# Tuning a nanobody against a Hymenolepis diminuta RWD domain-containing protein

Target sequence: MSLLEFEMVGIKSAIESEDQMQYEYVDDTSSQFVIQRVFARPVTYIFHIPSNYPREIPTFQYIGEEARLVNSVNAFPDTDRTLTRLFLRVIFLDYLRYNIPFPDCFMAIDPIFYLYLQNQYESSTE

Starting nanobody: DVQLQASGGGSVQAGGSLRLSCVASQNVTKFFSMGWYRQVPGSQRERVALILLVFTYYAGSVEGRFTISRDNAKNSIYLQMNNLKPEDSAVYYCRATNKKDYWGQGTQVTVSS

Predicted starting complex, target first:
């Protein structure tokens, strides 16, 4: 099983247990993992997986409520080198912005990285 | 609940064209994705074409020959199939998703040499 195949099993399983998300995976010339969360104002994330992954790292784009494509690249290329870590950071920050508790099913994908994210963004005063 | 009605199948000679239609009971713009799948007996369904938001995707075996499109006014998606080959013979199913999978009944496409 490739790294990508292993990651996709975990991510898909977590999304399927979450009422507020859905996904499509497209594997043509370049692989795209497309996730939509539907609460508040819906947002769609498009994760681009390079053909030589994991040698090159993934990036993402998103489409907000106006259906306008907004480009974003992997801003943390030293820590978010896998699809899993990029996914977890992006979704963690999205849920944090709306004060929605991060689901246990996503935390369980990489509990060590979740603790890192929690420390990075939710630290200290509470 | 969502209902999908597929139509437009038939028999055609190789090199010919067919246009499949899928009418939804809901506004097609509310789906996350819509697409066409095909199946020959003894095989799993394979994805042929997909509309995902504003993007379209095609299986390599049909790229350049098939075109998926959406008509919001008619609550429909279409599959225009050109330059048909015997290998395209299958039952074609439309699919739509919005957290759940919805499948139409199949429509048979038969391409003779």
């Amino acid at each position: 099983m490739s790294l990508l195949e292993f990651e996709m099993v975990g991510i898909k399983s977590a999304i399927e247990s979450e009422d507020q998300m859905q996904y499509e995976y497209v594997d043509d010339t370049s692989s795209q993992f497309v996730i939509q969360r539907v609460f508040a104002r819906p947002v769609t994330y498009i994760f681009h997986i390079p053909s030589n992954y994991p040698r090159e790292i993934p990036t993402f784009q998103y489409i907000g409520e106006e259906a306008r494509l907004v480009n974003s690249v992997n801003a943390f290329p030293d820590t978010d080198r896998t699809l899993t870590r990029l996914f977890l950071r992006v979704i963690f920050l999205d849920y944090l912005r709306y004060n929605i508790p991060f689901p246990d099913c996503f935390m369980a994908i990489d509990p060590i990285f979740y603790l890192y994210l929690q420390n990075q963004y939710e630290s200290s005063t509470e | 609940d969502v209902q999908l009605q597929a139509s437009g199948g038939g028999s055609v000679q190789a090199g010919g064209s067919l246009r499949l239609s899928c009418v939804a009971s809901q506004n097609v713009t509310k789906f996350f994705s819509m697409g066409w799948y095909r199946q020959v007996p003894g095989s799993q369904r394979e994805r042929v074409a997909l509309i995902l938001l504003v993007f379209t995707y095609y299986a390599g075996s049909v790229e350049g020959r098939f075109t998926i499109s959406r008509d919001n006014a008619k609550n429909s998606i279409y599959l225009q199939m050109n330059n048909l080959k015997p290998e395209d013979s299958a039952v074609y199913y439309c699919r739509a998703t919005n957290k759940k999978d919805y499948w139409g009944q199949g429509t048979q496409v038969t391409v003779s040499s």

The site lay mainly on the target's strands, with E24 among Q22, Y23, V26 and V34, and T44, I46 and I63 forming a neighbouring patch. Numbering is sequential along each chain, with no antibody scheme applied. Every structure and binding outcome here was computed, not measured. Each round's substitutions were made in the nanobody's best version so far, the baseline.

## Around target E24

If S33->D + L53->R is tested, it should come out far behind the baseline. Binder S33 had hydrogen bonded to target E24, and L53 had packed against target T44. The variant could not be placed reliably. An aspartate facing a glutamate probably invited repulsion, though the arginine may have been costly too.

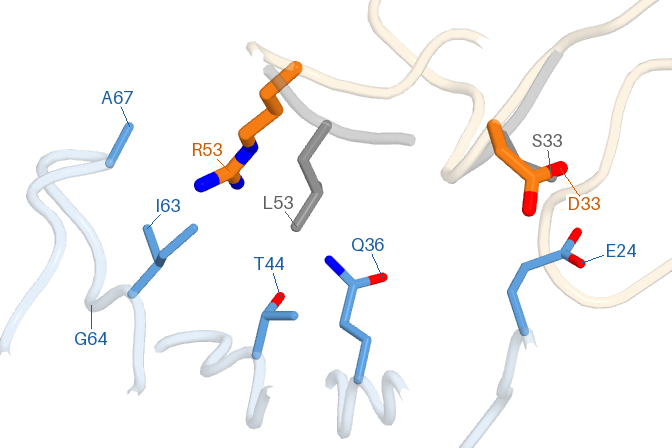
S33->D + L53->R laid onto the earlier pose near target E24, T44 and I63, with old side chains gray, new ones orange and target residues blue. Each close-up shows one of several predicted models, with close polar atoms joined by dashes; the text counts only contacts that most of the models share.

For R95->F, the calculation gave much weaker binding. This CDR3 arginine had formed a salt bridge with target E24, and without it no convincing pose emerged. Phenylalanine offered neither charge nor hydrogen bond donors, presumably leaving the carboxylate poorly satisfied.

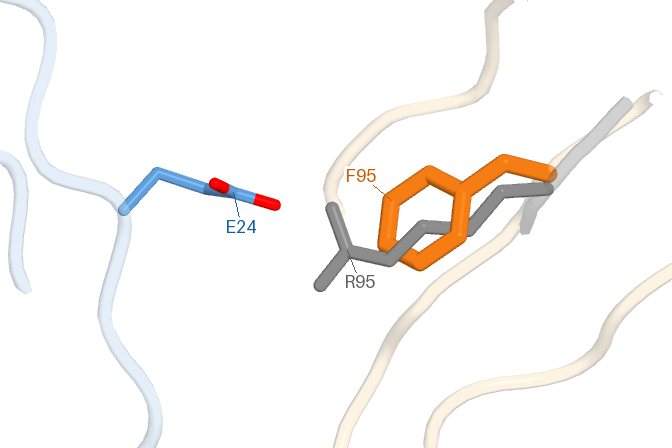
R95->F laid onto the earlier pose beside target E24.

The F32->M mutant showed diminished predicted binding. F32, in CDR1, had lain across target Q22, Y23, E24, V34 and Q36, whereas the methionine's position was uncertain. Since methionine is also hydrophobic, the ring's broad, rigid face seemed to matter.

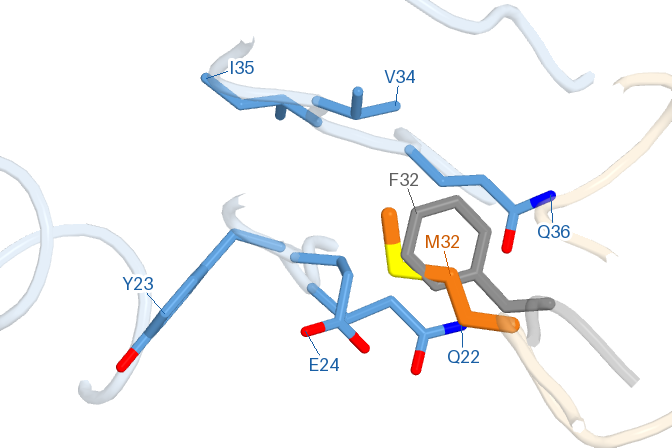
F32->M near target Q22, Y23, E24, V34 and Q36.

Upon S33->K + L52->D, the complex was predicted to form far less readily. The substitutions replaced the serine bonded to target E24 and a leucine resting on E24 and V34, and left no trustworthy pose. Lysine might have been too long, or aspartate unwelcome beside acidic and nonpolar neighbours; the pairing left that unresolved.

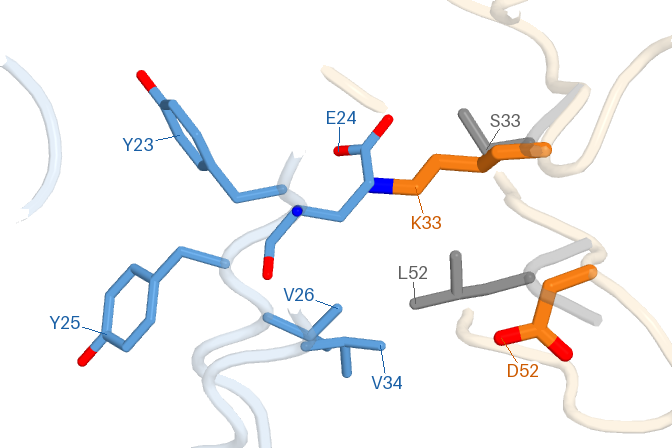
S33->K + L52->D laid onto the earlier pose near target E24, V26 and V34.

## The Q22 strand and the CDR2 face

If tested, T97->K should come out ahead, and it became the baseline. Binder T97 had only grazed target Q22 and E24. The lysine was similarly peripheral, also brushing Y23, while binder N98 lost its hydrogen bond to Q22. These contacts did not explain the gain, although positive charge may have suited this acidic surface.

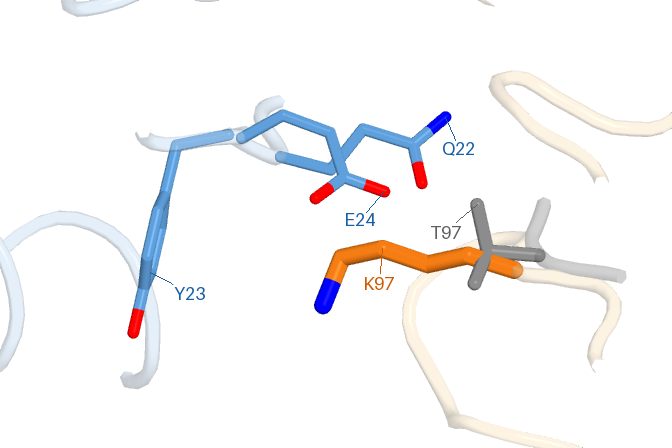
T97->K beside target Q22, Y23 and E24.

Modelling L53->V gave tighter binding, and the valine was kept. Leucine had rested on target T44; valine met I63 instead, and binder L50 came against target E24. The shorter side chain may have let CDR2 settle more closely while staying nonpolar.

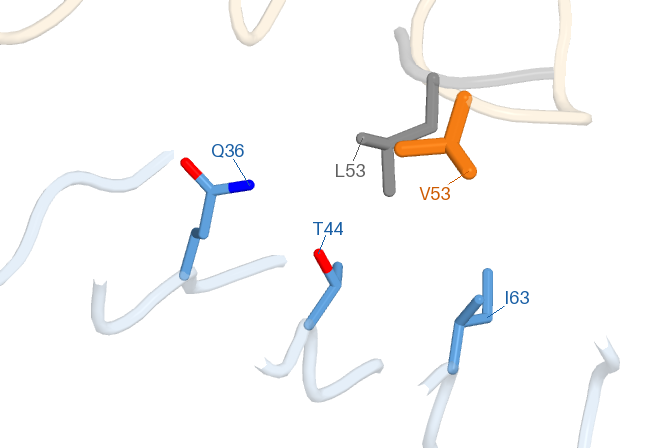
L53->V near target Q36, T44 and I63.

In the F32->Q + N98->L mutant, predicted binding was greatly diminished. Binder F32's broad contact and N98's light touch on target Q22 gave way to an ill-defined complex. Given the methionine result, losing the ring was the likelier cause, but the leucine was never tried alone.

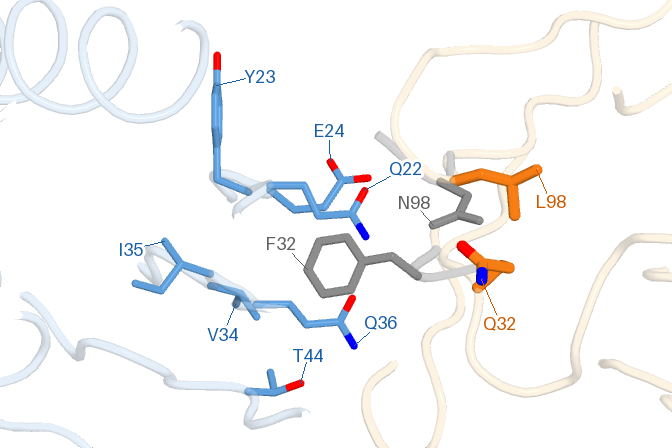
F32->Q + N98->L laid onto the earlier pose near target Q22, E24 and V34.

With L50->W, the modelled complex formed much less readily. Binder L50 had sat against target E24, and the tryptophan version found no dependable placement. The bulky indole probably overcrowded the space next to that glutamate.

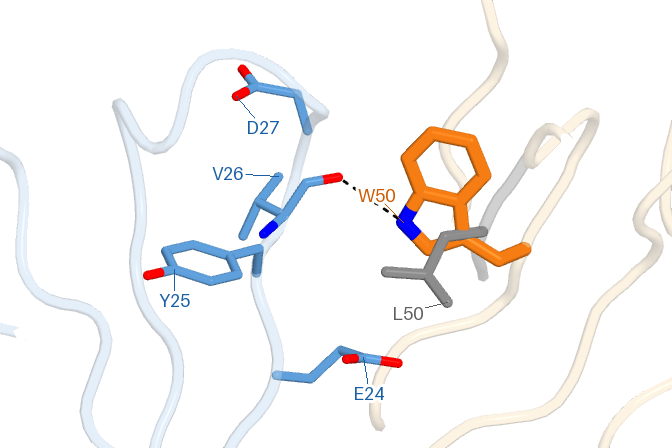
L50->W near target E24, Y25, V26 and D27.

## The I63 patch and the strand face

V54->M + F55->L should, if tested, outperform the baseline, and both were carried forward. Binder V54 had scarcely reached target I63 and A67, whereas methionine packed against them and R68. At binder position 55, leucine kept the contact with target I46 and exchanged L69 for I63. Methionine's reach plausibly covered this largely nonpolar patch better, but neither substitution could be credited separately.

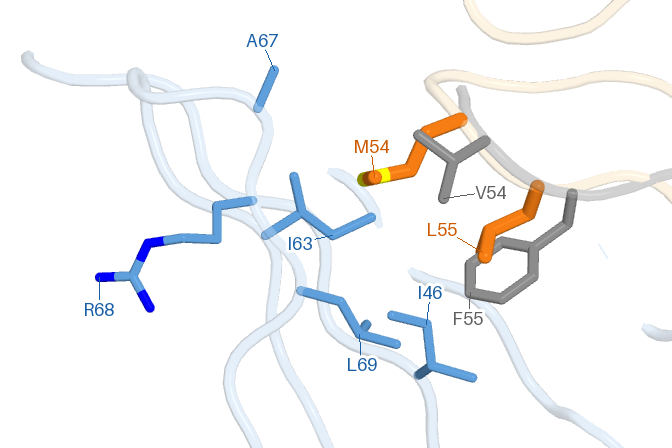
V54->M + F55->L among target I46, I63, A67, R68 and L69.

Computed binding for F32->P + R95->K was far weaker. Both the ring on the target's strands and the arginine paired with target E24 were replaced, and the pose became unreliable. Proline could have distorted CDR1, while lysine kept the charge without arginine's geometry. Whether lysine alone would serve remained unknown.

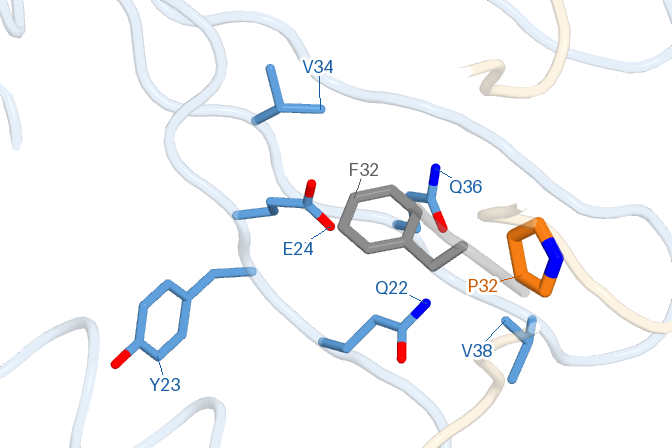
F32->P near target Q22, Y23, E24, V34 and Q36.

## The E18 loop and the Q32 edge

Mutant K99->V had sharply diminished binding in the prediction. The lysine had hydrogen bonded to the backbone of target E18 and M21, and through its own backbone to Q22. Valine merely skimmed Q22. Also lost were the hydrogen bonds that binder K97 and N98 were by then making to the target's Y23 backbone and Q22, suggesting that K99 anchored this stretch of CDR3.

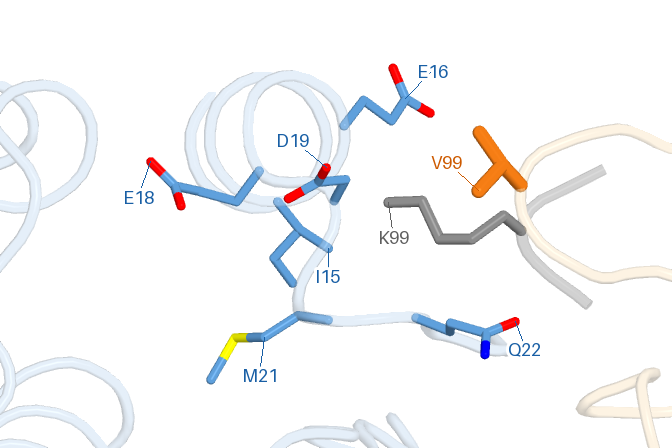
K99->V near target E18, D19, M21 and Q22.

After Y57->Q + Y58->M, the complex was expected to form far less readily. Binder Y57 had packed on target V26 and Q32 and hydrogen bonded to Q32; glutamine retained only V26. Y58 had been marginal, near target D28, and methionine made no consistent contact. The contacts pointed toward position 57, without isolating it.

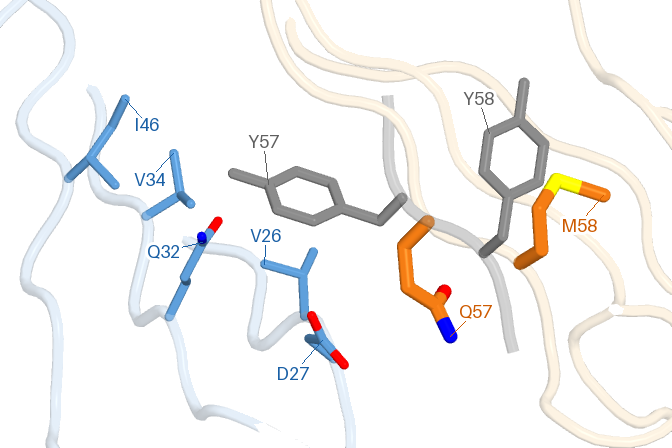
Y57->Q + Y58->M near target V26, D27 and Q32.

A test of N98->E should find it about level with the baseline, so asparagine stayed. Both side chains hydrogen bonded to target Q22. Either can accept a bond from a glutamine amide, which may explain the tolerance.

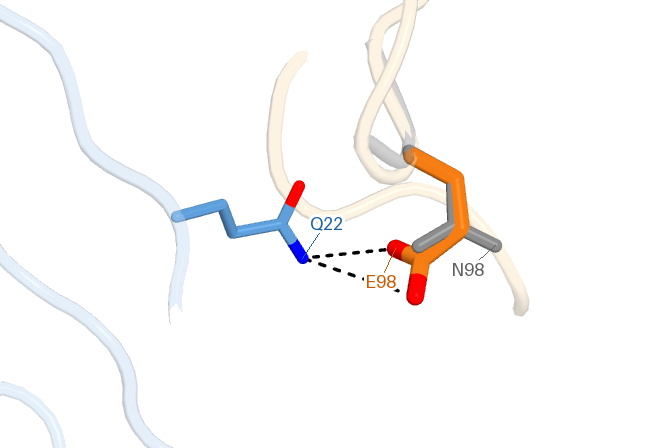
N98->E beside target Q22.

## CDR2 along V34 and D28

For L52->V, computed binding was tighter, and this became the baseline. Leucine had by then been packing only on target E24, while valine reached both E24 and V34. Binder K99 gained contact with target D19, and binder L50 left E24. A compact nonpolar group apparently fitted this spot better.

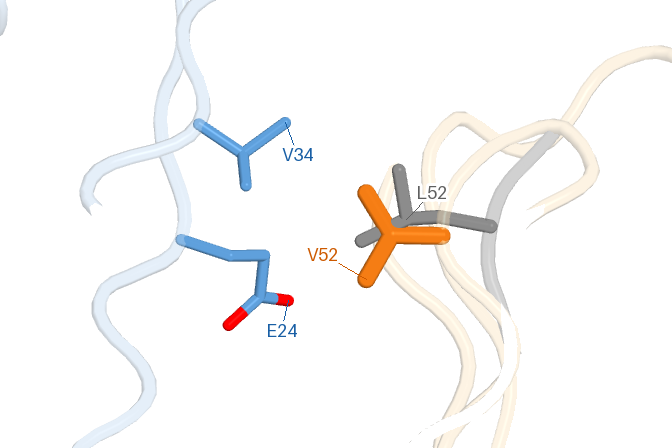
L52->V beside target E24 and V34.

Mutant Y58->P roughly preserved predicted binding and was not adopted. Proline, like tyrosine, only brushed target D28, although binder L50 returned to target E24. The tyrosine ring at 58 seemed to contribute little.

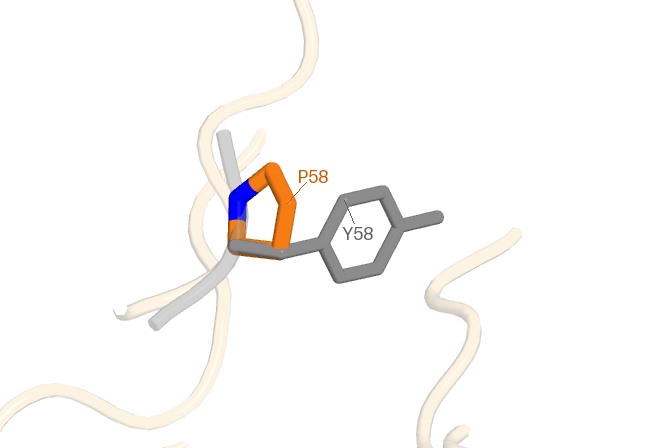
Y58->P, with no target residue close enough to be drawn.

Upon V52->N, the modelled complex formed much less readily. Asparagine gave up valine's packing on target E24 and hardly met V34. Binder S33 lost its packing on E24, V53 left target T44, and framework R47 traded a salt bridge with target D28 for a hydrogen bond to the Y25 backbone. New contacts from binder Y57 to D28 did not compensate. With valine and leucine both workable, polarity was the likely problem.

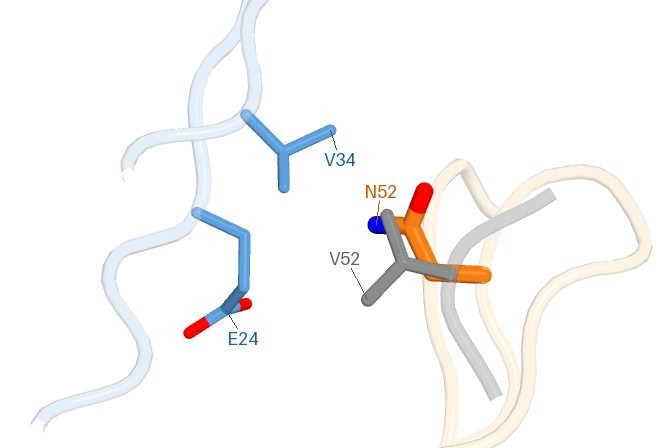
V52->N beside target E24 and V34.

## What this target wants

The best design overall carried L52->V + L53->V + V54->M + F55->L + T97->K. Its predicted binding was far better than the start's, with a confidently modelled interface.

Final nanobody: DVQLQASGGGSVQAGGSLRLSCVASQNVTKFFSMGWYRQVPGSQRERVALIVVMLTYYAGSVEGRFTISRDNAKNSIYLQMNNLKPEDSAVYYCRAKNKKDYWGQGTQVTVSS

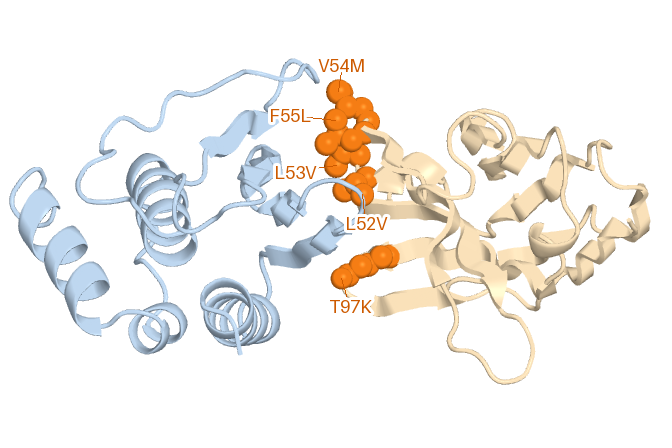
The final complex, with the target pale blue, the binder pale orange and side chains differing from the start as orange spheres.

The predictions favored an aromatic F32 across the target's strands, R95 and a small S33 partnering target E24, and a long, positive K99 reaching the E18 and M21 backbone. Lysine also suited binder position 97, where it ended up bonded to the target's Y23 backbone.

In CDR2, they favored valines at 52 and 53, the M54 and L55 pair over the target's I46, I63 and A67 patch, and probably tyrosine at 57 against target V26 and Q32. Binder positions 58 and 98 each tolerated the one substitution tried alone.

They argued against replacing F32, R95 or K99, adding bulk at 50, or making 52 polar. Charge at 33 or 53 also looked risky, though that evidence came only from paired substitutions.